# Design review: a minibinder against a SnoaL-like domain-containing protein

Target sequence, possibly one domain of the full protein: MNHSFLSGIDLLLAYEEIRMVKSRYCRLIDTKQWEALKDVFAPDAVADFSTEGNPIPVLEGRDTIVKVFEDLVDPAVTVHQVHSADIELISPIEARVLSPMEDYVTFPEGSEHKSFHGYGYYHETFVQLDGRWYIKHTRLERLRLDIL

Starting binder, 88 residues: GPLVTDEERQEVIRAGRVVLRKMRQILEESGPRLPPETVDRLELEAFILAPVLTYFRKNPDITVEVAADVRAKLAELRQLIADVEAAN

The two are predicted to dock like this:
Amino acid sequence: MNHSFLSGIDLLLAYEEIRMVKSRYCRLIDTKQWEALKDVFAPDAVADFSTEGNPIPVLEGRDTIVKVFEDLVDPAVTVHQVHSADIELISPIEARVLSPMEDYVTFPEGSEHKSFHGYGYYHETFVQLDGRWYIKHTRLERLRLDIL
Amino acid sequence: GPLVTDEERQEVIRAGRVVLRKMRQILEESGPRLPPETVDRLELEAFILAPVLTYFRKNPDITVEVAADVRAKLAELRQLIADVEAAN
């Protein structure tokens, strides 16, 4: 009885778990918890931050992704926010996720990197491994970038 | 893919720093006299280049393909700089 009644709830819980993983992604970056951040990614995750004209390569593997994030972001005060995700399950263990996002990145005075406010969408694939959801592929589409 | 040598990686970093410095110098010294679209282009290109150079400095495993892509970008930016300087 309870299991058949809860089957639709399992779908909603999957959606909420996926949204919570992305929320955790934002918080862990902003709080510089780099080791913990690895746990939001699948081991073989891919991050694509090739925006217009940017020759930084597609990053392969969660350890590489998090190292590059740390190398670039650790000196900054950051706020990453995502908003309600549009989620489509394409199989029991794979989802396409589209998240509106904005980020505010403030580098110290004198930094070679410029501070900015950015707006756009994360285009992501999530996969379920051993009953938990992880980011498998993430790509940031920037629609607006205010360089400060 | 095959990796560049450390010497090749450092050469790209040094070349990139020269280009970044020139673009920022133009913006600082000549920005008010430049067309707005030229200022916008230089600001965006400098914004993109700085983290690329950090990536090269912090990552010893740069592939030949990535280094080639960055070298091509630097050549494009040198041409942009030359065009801006010739017009002013």

The site on this SnoaL-like domain-containing protein included a loop running from E52 to L59, a helical stretch bearing K67, V68, D71 and L72, and another loop bearing F107, E112, H113 and K114. Target strands contributed R142 and a hydrophobic patch of F116, L145 and I147.

The starting binder met this surface mainly through helix 2, from F47 to K58. On binder helix 1, R24 made a hydrogen bond to the backbone of target E112. On helix 3, V66 and V70 rested against target P57 and P55, respectively.

Everything said here about structures and binding comes from computed predictions, not measurements. Each mutant was made from, and compared with, the best design at that point, called the parent. Mutations always refer to the binder.

## The target helix and H113, and binder helix 1

T54Q replaced a helix 2 threonine that lay against target L72 and H113 and hydrogen-bonded to the histidine. The mutation was predicted to be very harmful. The mutant could not be placed reliably on the target, so its contacts were unknown. Glutamine can also form hydrogen bonds, but its longer side chain may not have fitted the space that threonine occupied.

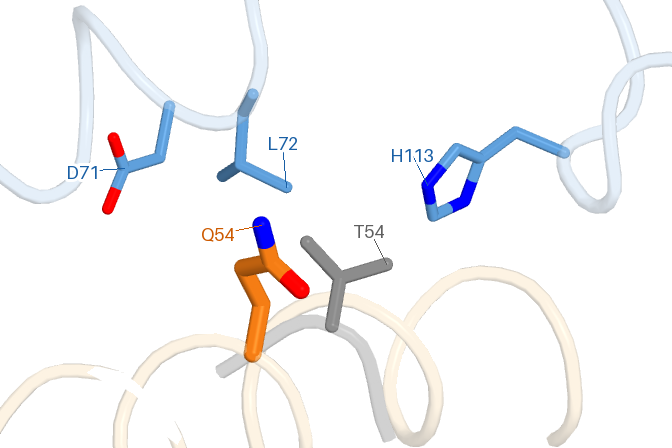
T54Q beside target D71, L72 and H113, with the old side chain in gray, the new one in orange and target residues in blue. Only one of the repeated predictions is pictured each time, with dashes for its possible hydrogen bonds; the text goes by what most predictions agree on, which may be fewer bonds.

M23L changed a helix 1 methionine that had no consistent contact with the target. It was predicted to be harmless but brought no gain, and the parent was kept. Leucine stayed out of the interface too, which probably explained why exchanging one hydrophobic residue for another mattered so little.

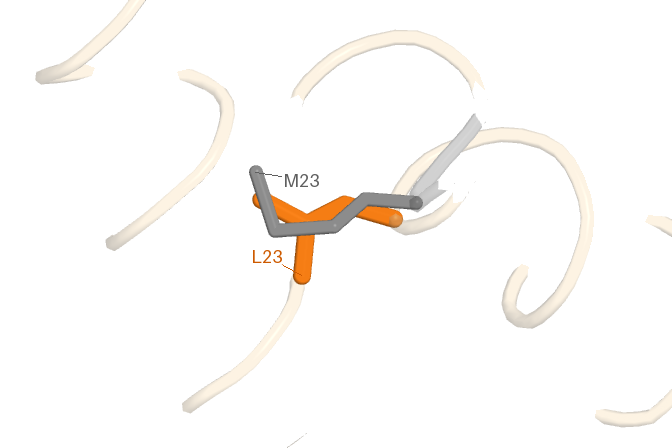
M23L on the binder, with no target residue near enough to be drawn.

K58M removed a helix 2 lysine that leaned on target D71 and, through its backbone, hydrogen-bonded to target K67. The predicted effect was severely harmful, and no dependable binding arrangement emerged. Methionine has roughly the reach of lysine without its charge, so a lost attraction to the acidic D71 was a plausible cause.

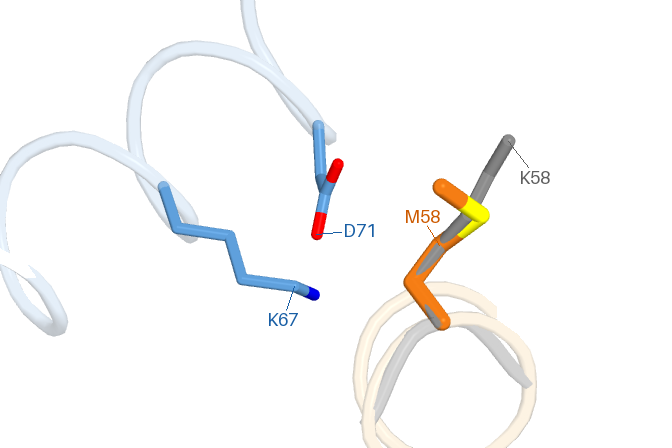
K58M near target K67 and D71, with the mutant laid onto the parent's pose.

T54L put a purely hydrophobic side chain in place of the threonine that touched target L72 and hydrogen-bonded to H113. This was also predicted to be very harmful, leaving the binder's placement uncertain. Since both a polar and a nonpolar replacement had fared badly, the position seemed to depend on threonine's small size, the placement of its hydroxyl, or both.

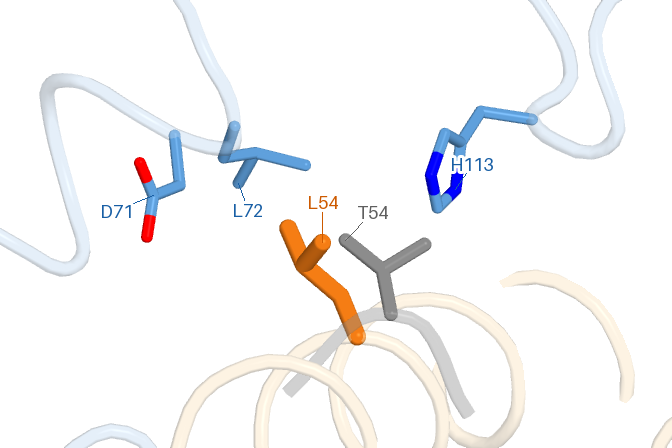
T54L with target D71, L72 and H113.

## Between the target's N54 loop and F116

I48L moved the branch point of a helix 2 side chain that sat against target N54. The change was predicted to be helpful, and this mutant became the parent. Leucine touched the same N54, so the contacts did not explain the gain. Leucine generally suits a helix better than the β-branched isoleucine, which may have contributed.

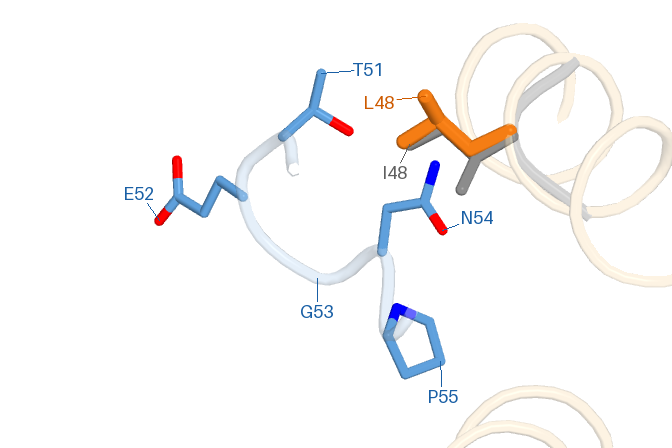
I48L alongside target T51, E52, G53, N54 and P55.

L20Y+F47Y introduced tyrosines on helices 1 and 2. Binder L20 had only grazed target E112, whereas binder F47 had covered target F116, L145 and I147. Together the mutations were predicted to be strongly harmful, and the complex could no longer be modelled with confidence. A hydroxyl might have been costly to bury on the hydrophobic patch, or a ring at position 20 might have crowded its neighbours. Neither mutation was tried alone.

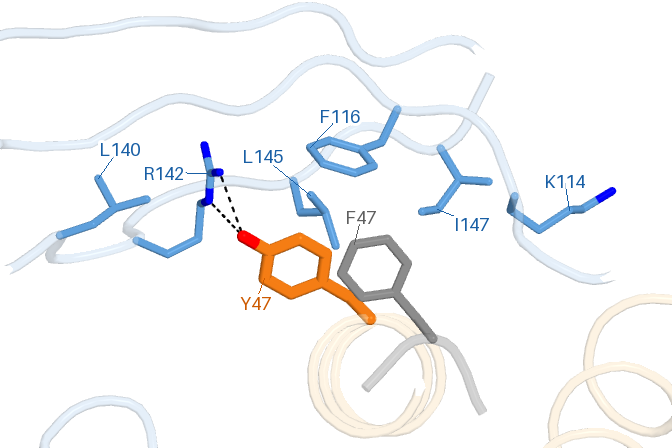
F47Y among target K114, F116, L140, R142, L145 and I147.

P51F replaced a proline within helix 2 that made only marginal contact with target I56, L72 and H113. It was predicted to be helpful and was carried forward with I48L. The new ring nestled against target L72, F107, H113 and F116, while binder A50 traded its packing against H113 for a backbone hydrogen bond to it. Phenylalanine probably filled a largely hydrophobic, aromatic hollow that proline had left open. Restoring the backbone NH that proline lacks may also have made the helix more regular.

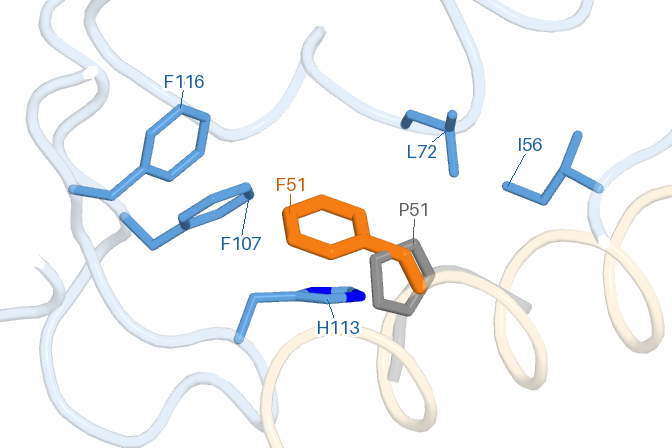
P51F with target I56, L72, F107, H113 and F116.

## The flanks: target E112, D71 and P55 to P57

R17E+V70A reversed the charge of a helix 1 arginine that brushed target E112 and shortened the helix 3 valine that rested on target P55. The pair was predicted to be neutral and was not kept. Neither new residue held a steady contact with the target. Elsewhere, binder L20 and A50 settled against target E112, and binder R24 against target K114. These gains may have offset the loss at P55, or that contact may have contributed little to begin with.

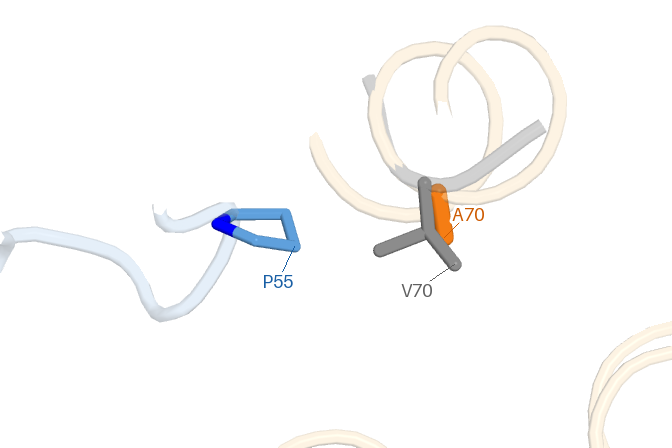
V70A next to target P55.

K58F+V66F placed phenylalanines on helices 2 and 3. In the parent, binder K58 touched target D71 and made its backbone hydrogen bond to K67, and binder V66 lay on target P57. The combination was predicted to be very harmful. F58 nevertheless kept the lysine's contacts, and F66 spread across target P55, I56 and P57, so broader contact did not mean a better design. The missing charge at 58 would fit the K58M result, although crowding by F66 could not be excluded.

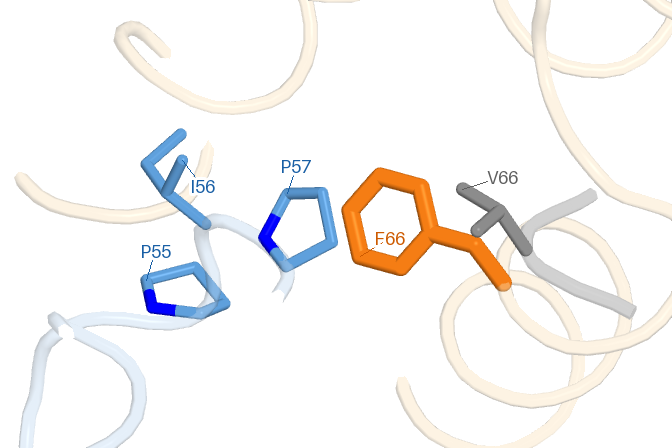
V66F beside target P55, I56 and P57.

## The strand patch at target L145 and I147

E43A+L44I altered neighbouring helix 2 residues at the edge of the patch. Binder E43 had just reached target I147, and binder L44 had skimmed L145 and I147. Light as those contacts were, the change was predicted to be highly harmful, and it yielded no trustworthy model of the complex. The old contacts offered little explanation. Losing the charge or adding a β-branched residue to the helix could each have played a part.

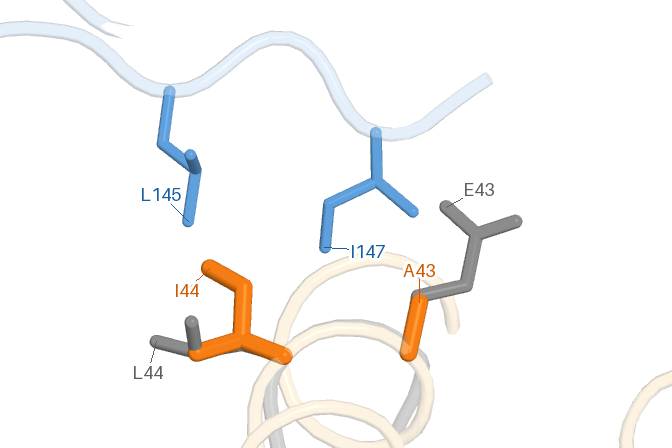
E43A+L44I near target L145 and I147, with the mutant superimposed on the parent's pose.

F47A stripped away the ring that, in this parent, lay against target K114, F116, L145 and I147. The prediction was again a very harmful effect. Alanine scarcely reached L145 and I147, and new packing by binder E43 on target I147 and binder A50 on target H113 did not compensate. This single mutation suggested that covering the patch from position 47 was a major support of the interface.

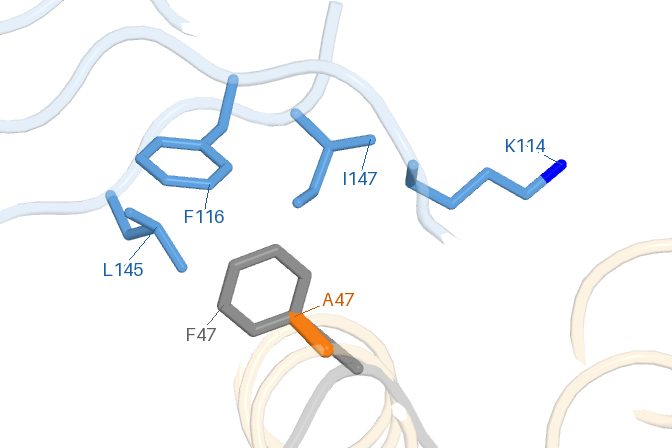
F47A facing target K114, F116, L145 and I147.

F47E set an acidic side chain in place of the same ring on target K114, F116, L145 and I147. It was predicted to be harmful, though less so than alanine. Glutamate kept contact with K114, L145 and I147 and hydrogen-bonded to the K114 backbone, but no longer touched F116. Binder R24, E43 and L44 gained packing against target K114, I147 and L145, respectively, while target H113 lost its hydrogen bond with binder A50 and its packing with binder T54. Glutamate's methylene groups probably replaced part of the ring's surface, with its charge a poor match for the hydrophobic patch.

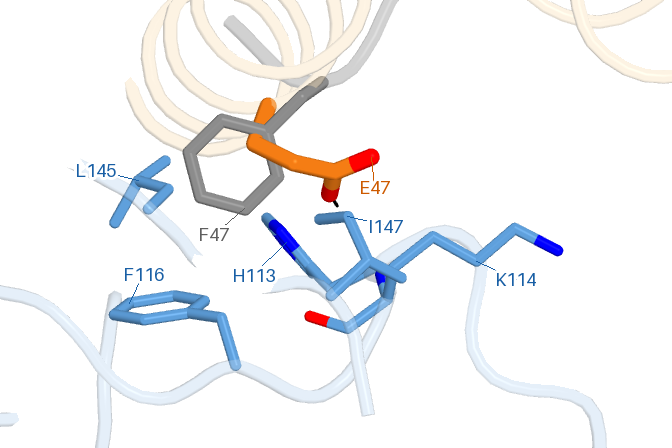
F47E with target H113, K114, F116, L145 and I147.

L44Y+F47W enlarged both the leucine that skimmed target L145 and I147 and the phenylalanine that covered the patch and K114. Predicted to be helpful, the pair joined I48L and P51F in the parent. Y44 lay against target L145 and hydrogen-bonded to the backbone of target E52. W47 held F116, L145 and I147, though not K114, and binder A50 regained its packing against target H113. Tyrosine seemed to bridge strand and loop while tryptophan offered the patch a broad face, but the benefit could not be assigned to either alone.

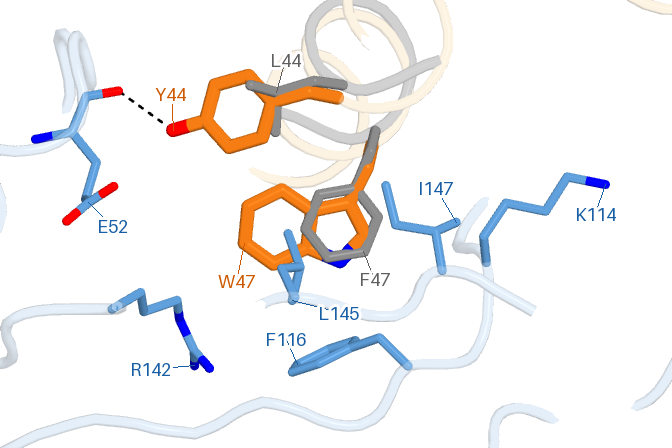
L44Y+F47W among target E52, K114, F116, R142, L145 and I147.

## The hollow by target F107, and the N54 loop

F51H exchanged the phenylalanine lodged against target L72, F107, H113 and F116 for a smaller, polar ring. This was predicted to be severely harmful. Histidine still touched L72 and H113 but lost F107 and F116. Target H113 also lost its hydrogen bond with the backbone of binder A50 and its packing with binder T54. As with proline, a side chain that fell short of the target's phenylalanines apparently left the hollow poorly filled.

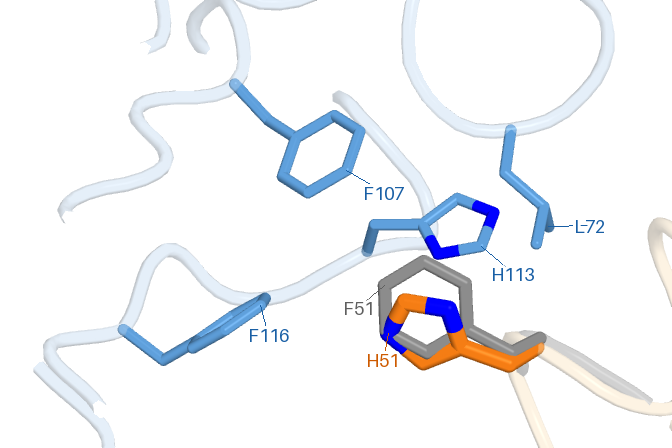
F51H with target L72, F107, H113 and F116.

L48P put proline in place of the helix 2 leucine resting on target N54. The mutation was predicted to be harmful. Proline kept the N54 contact, but binder Y44 switched its hydrogen bond from the backbone of target E52 to that of L145 and came to touch I147. Proline may have distorted the helix and redirected the tyrosine one turn away. The order at position 48, leucine over both isoleucine and proline, was consistent with a preference for good helix formers.

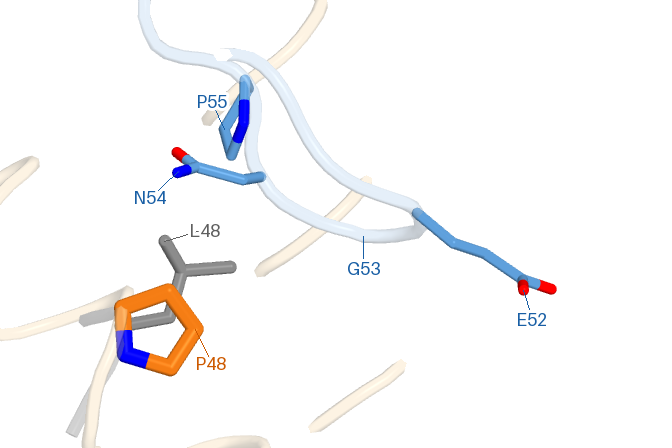
L48P alongside target E52, G53, N54 and P55.

## Target K67 and D71, and binder helix 1

K58W substituted a large aromatic residue for the lysine that touched target D71 and made a backbone hydrogen bond to target K67. Its predicted effect was harmful. Tryptophan preserved both interactions, so the contacts did not account for the decline. Every replacement tried at 58 had removed a positive charge beside D71, which made electrostatics a reasonable inference, although no salt bridge was seen there.

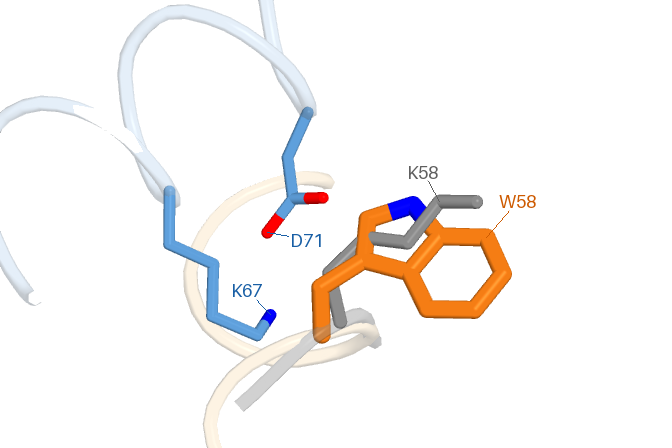
K58W next to target K67 and D71.

V18A trimmed a helix 1 valine that had no lasting contact with the target. It was predicted to be harmless, with no advantage over the parent, and was not adopted. Alanine likewise stayed clear of the target, so the interface presumably had little to respond to.

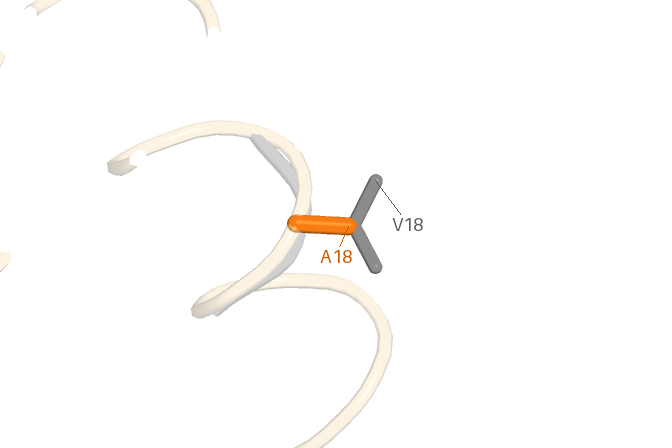
V18A on the binder, with no target residue within drawing range.

## The interface as a whole

The best design carried L44Y+F47W+I48L+P51F, all on helix 2. It was predicted to be far better than the starting binder, and its interface was modelled with confidence.

Its sequence: GPLVTDEERQEVIRAGRVVLRKMRQILEESGPRLPPETVDRLEYEAWLLAFVLTYFRKNPDITVEVAADVRAKLAELRQLIADVEAAN

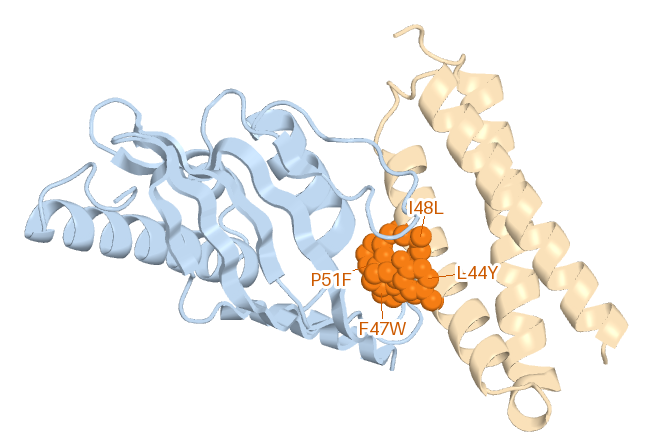
The whole final complex, with the target in pale blue, the binder in pale orange and the side chains that differ from the start as orange spheres.

The predictions favored a binder whose helix 2 presented large aromatic side chains to the target's hydrophobic surfaces. Binder position 51 did best with phenylalanine, which reached target L72, F107, H113 and F116. Position 47 called for a large hydrophobic ring over target F116, L145 and I147. The best arrangement paired W47 with Y44, which hydrogen-bonded to the backbone of target E52. Leucine was preferred at binder position 48, against target N54.

Further along the helix, the predictions favored keeping the original polar residues: the small, hydrogen-bonding T54 against target L72 and H113, and the positively charged K58 beside target D71. Binder positions 18 and 23, and 17 and 70 as a pair, tolerated the changes tried without benefiting from them.

The changes to avoid, by these predictions, were a small or acidic residue at 47, proline at 48, proline or histidine at 51, a longer side chain at 54 and an uncharged hydrophobic residue at 58. L20Y+F47Y, E43A+L44I and K58F+V66F were also strongly disfavored, but only as pairs, with each mutation's share unresolved.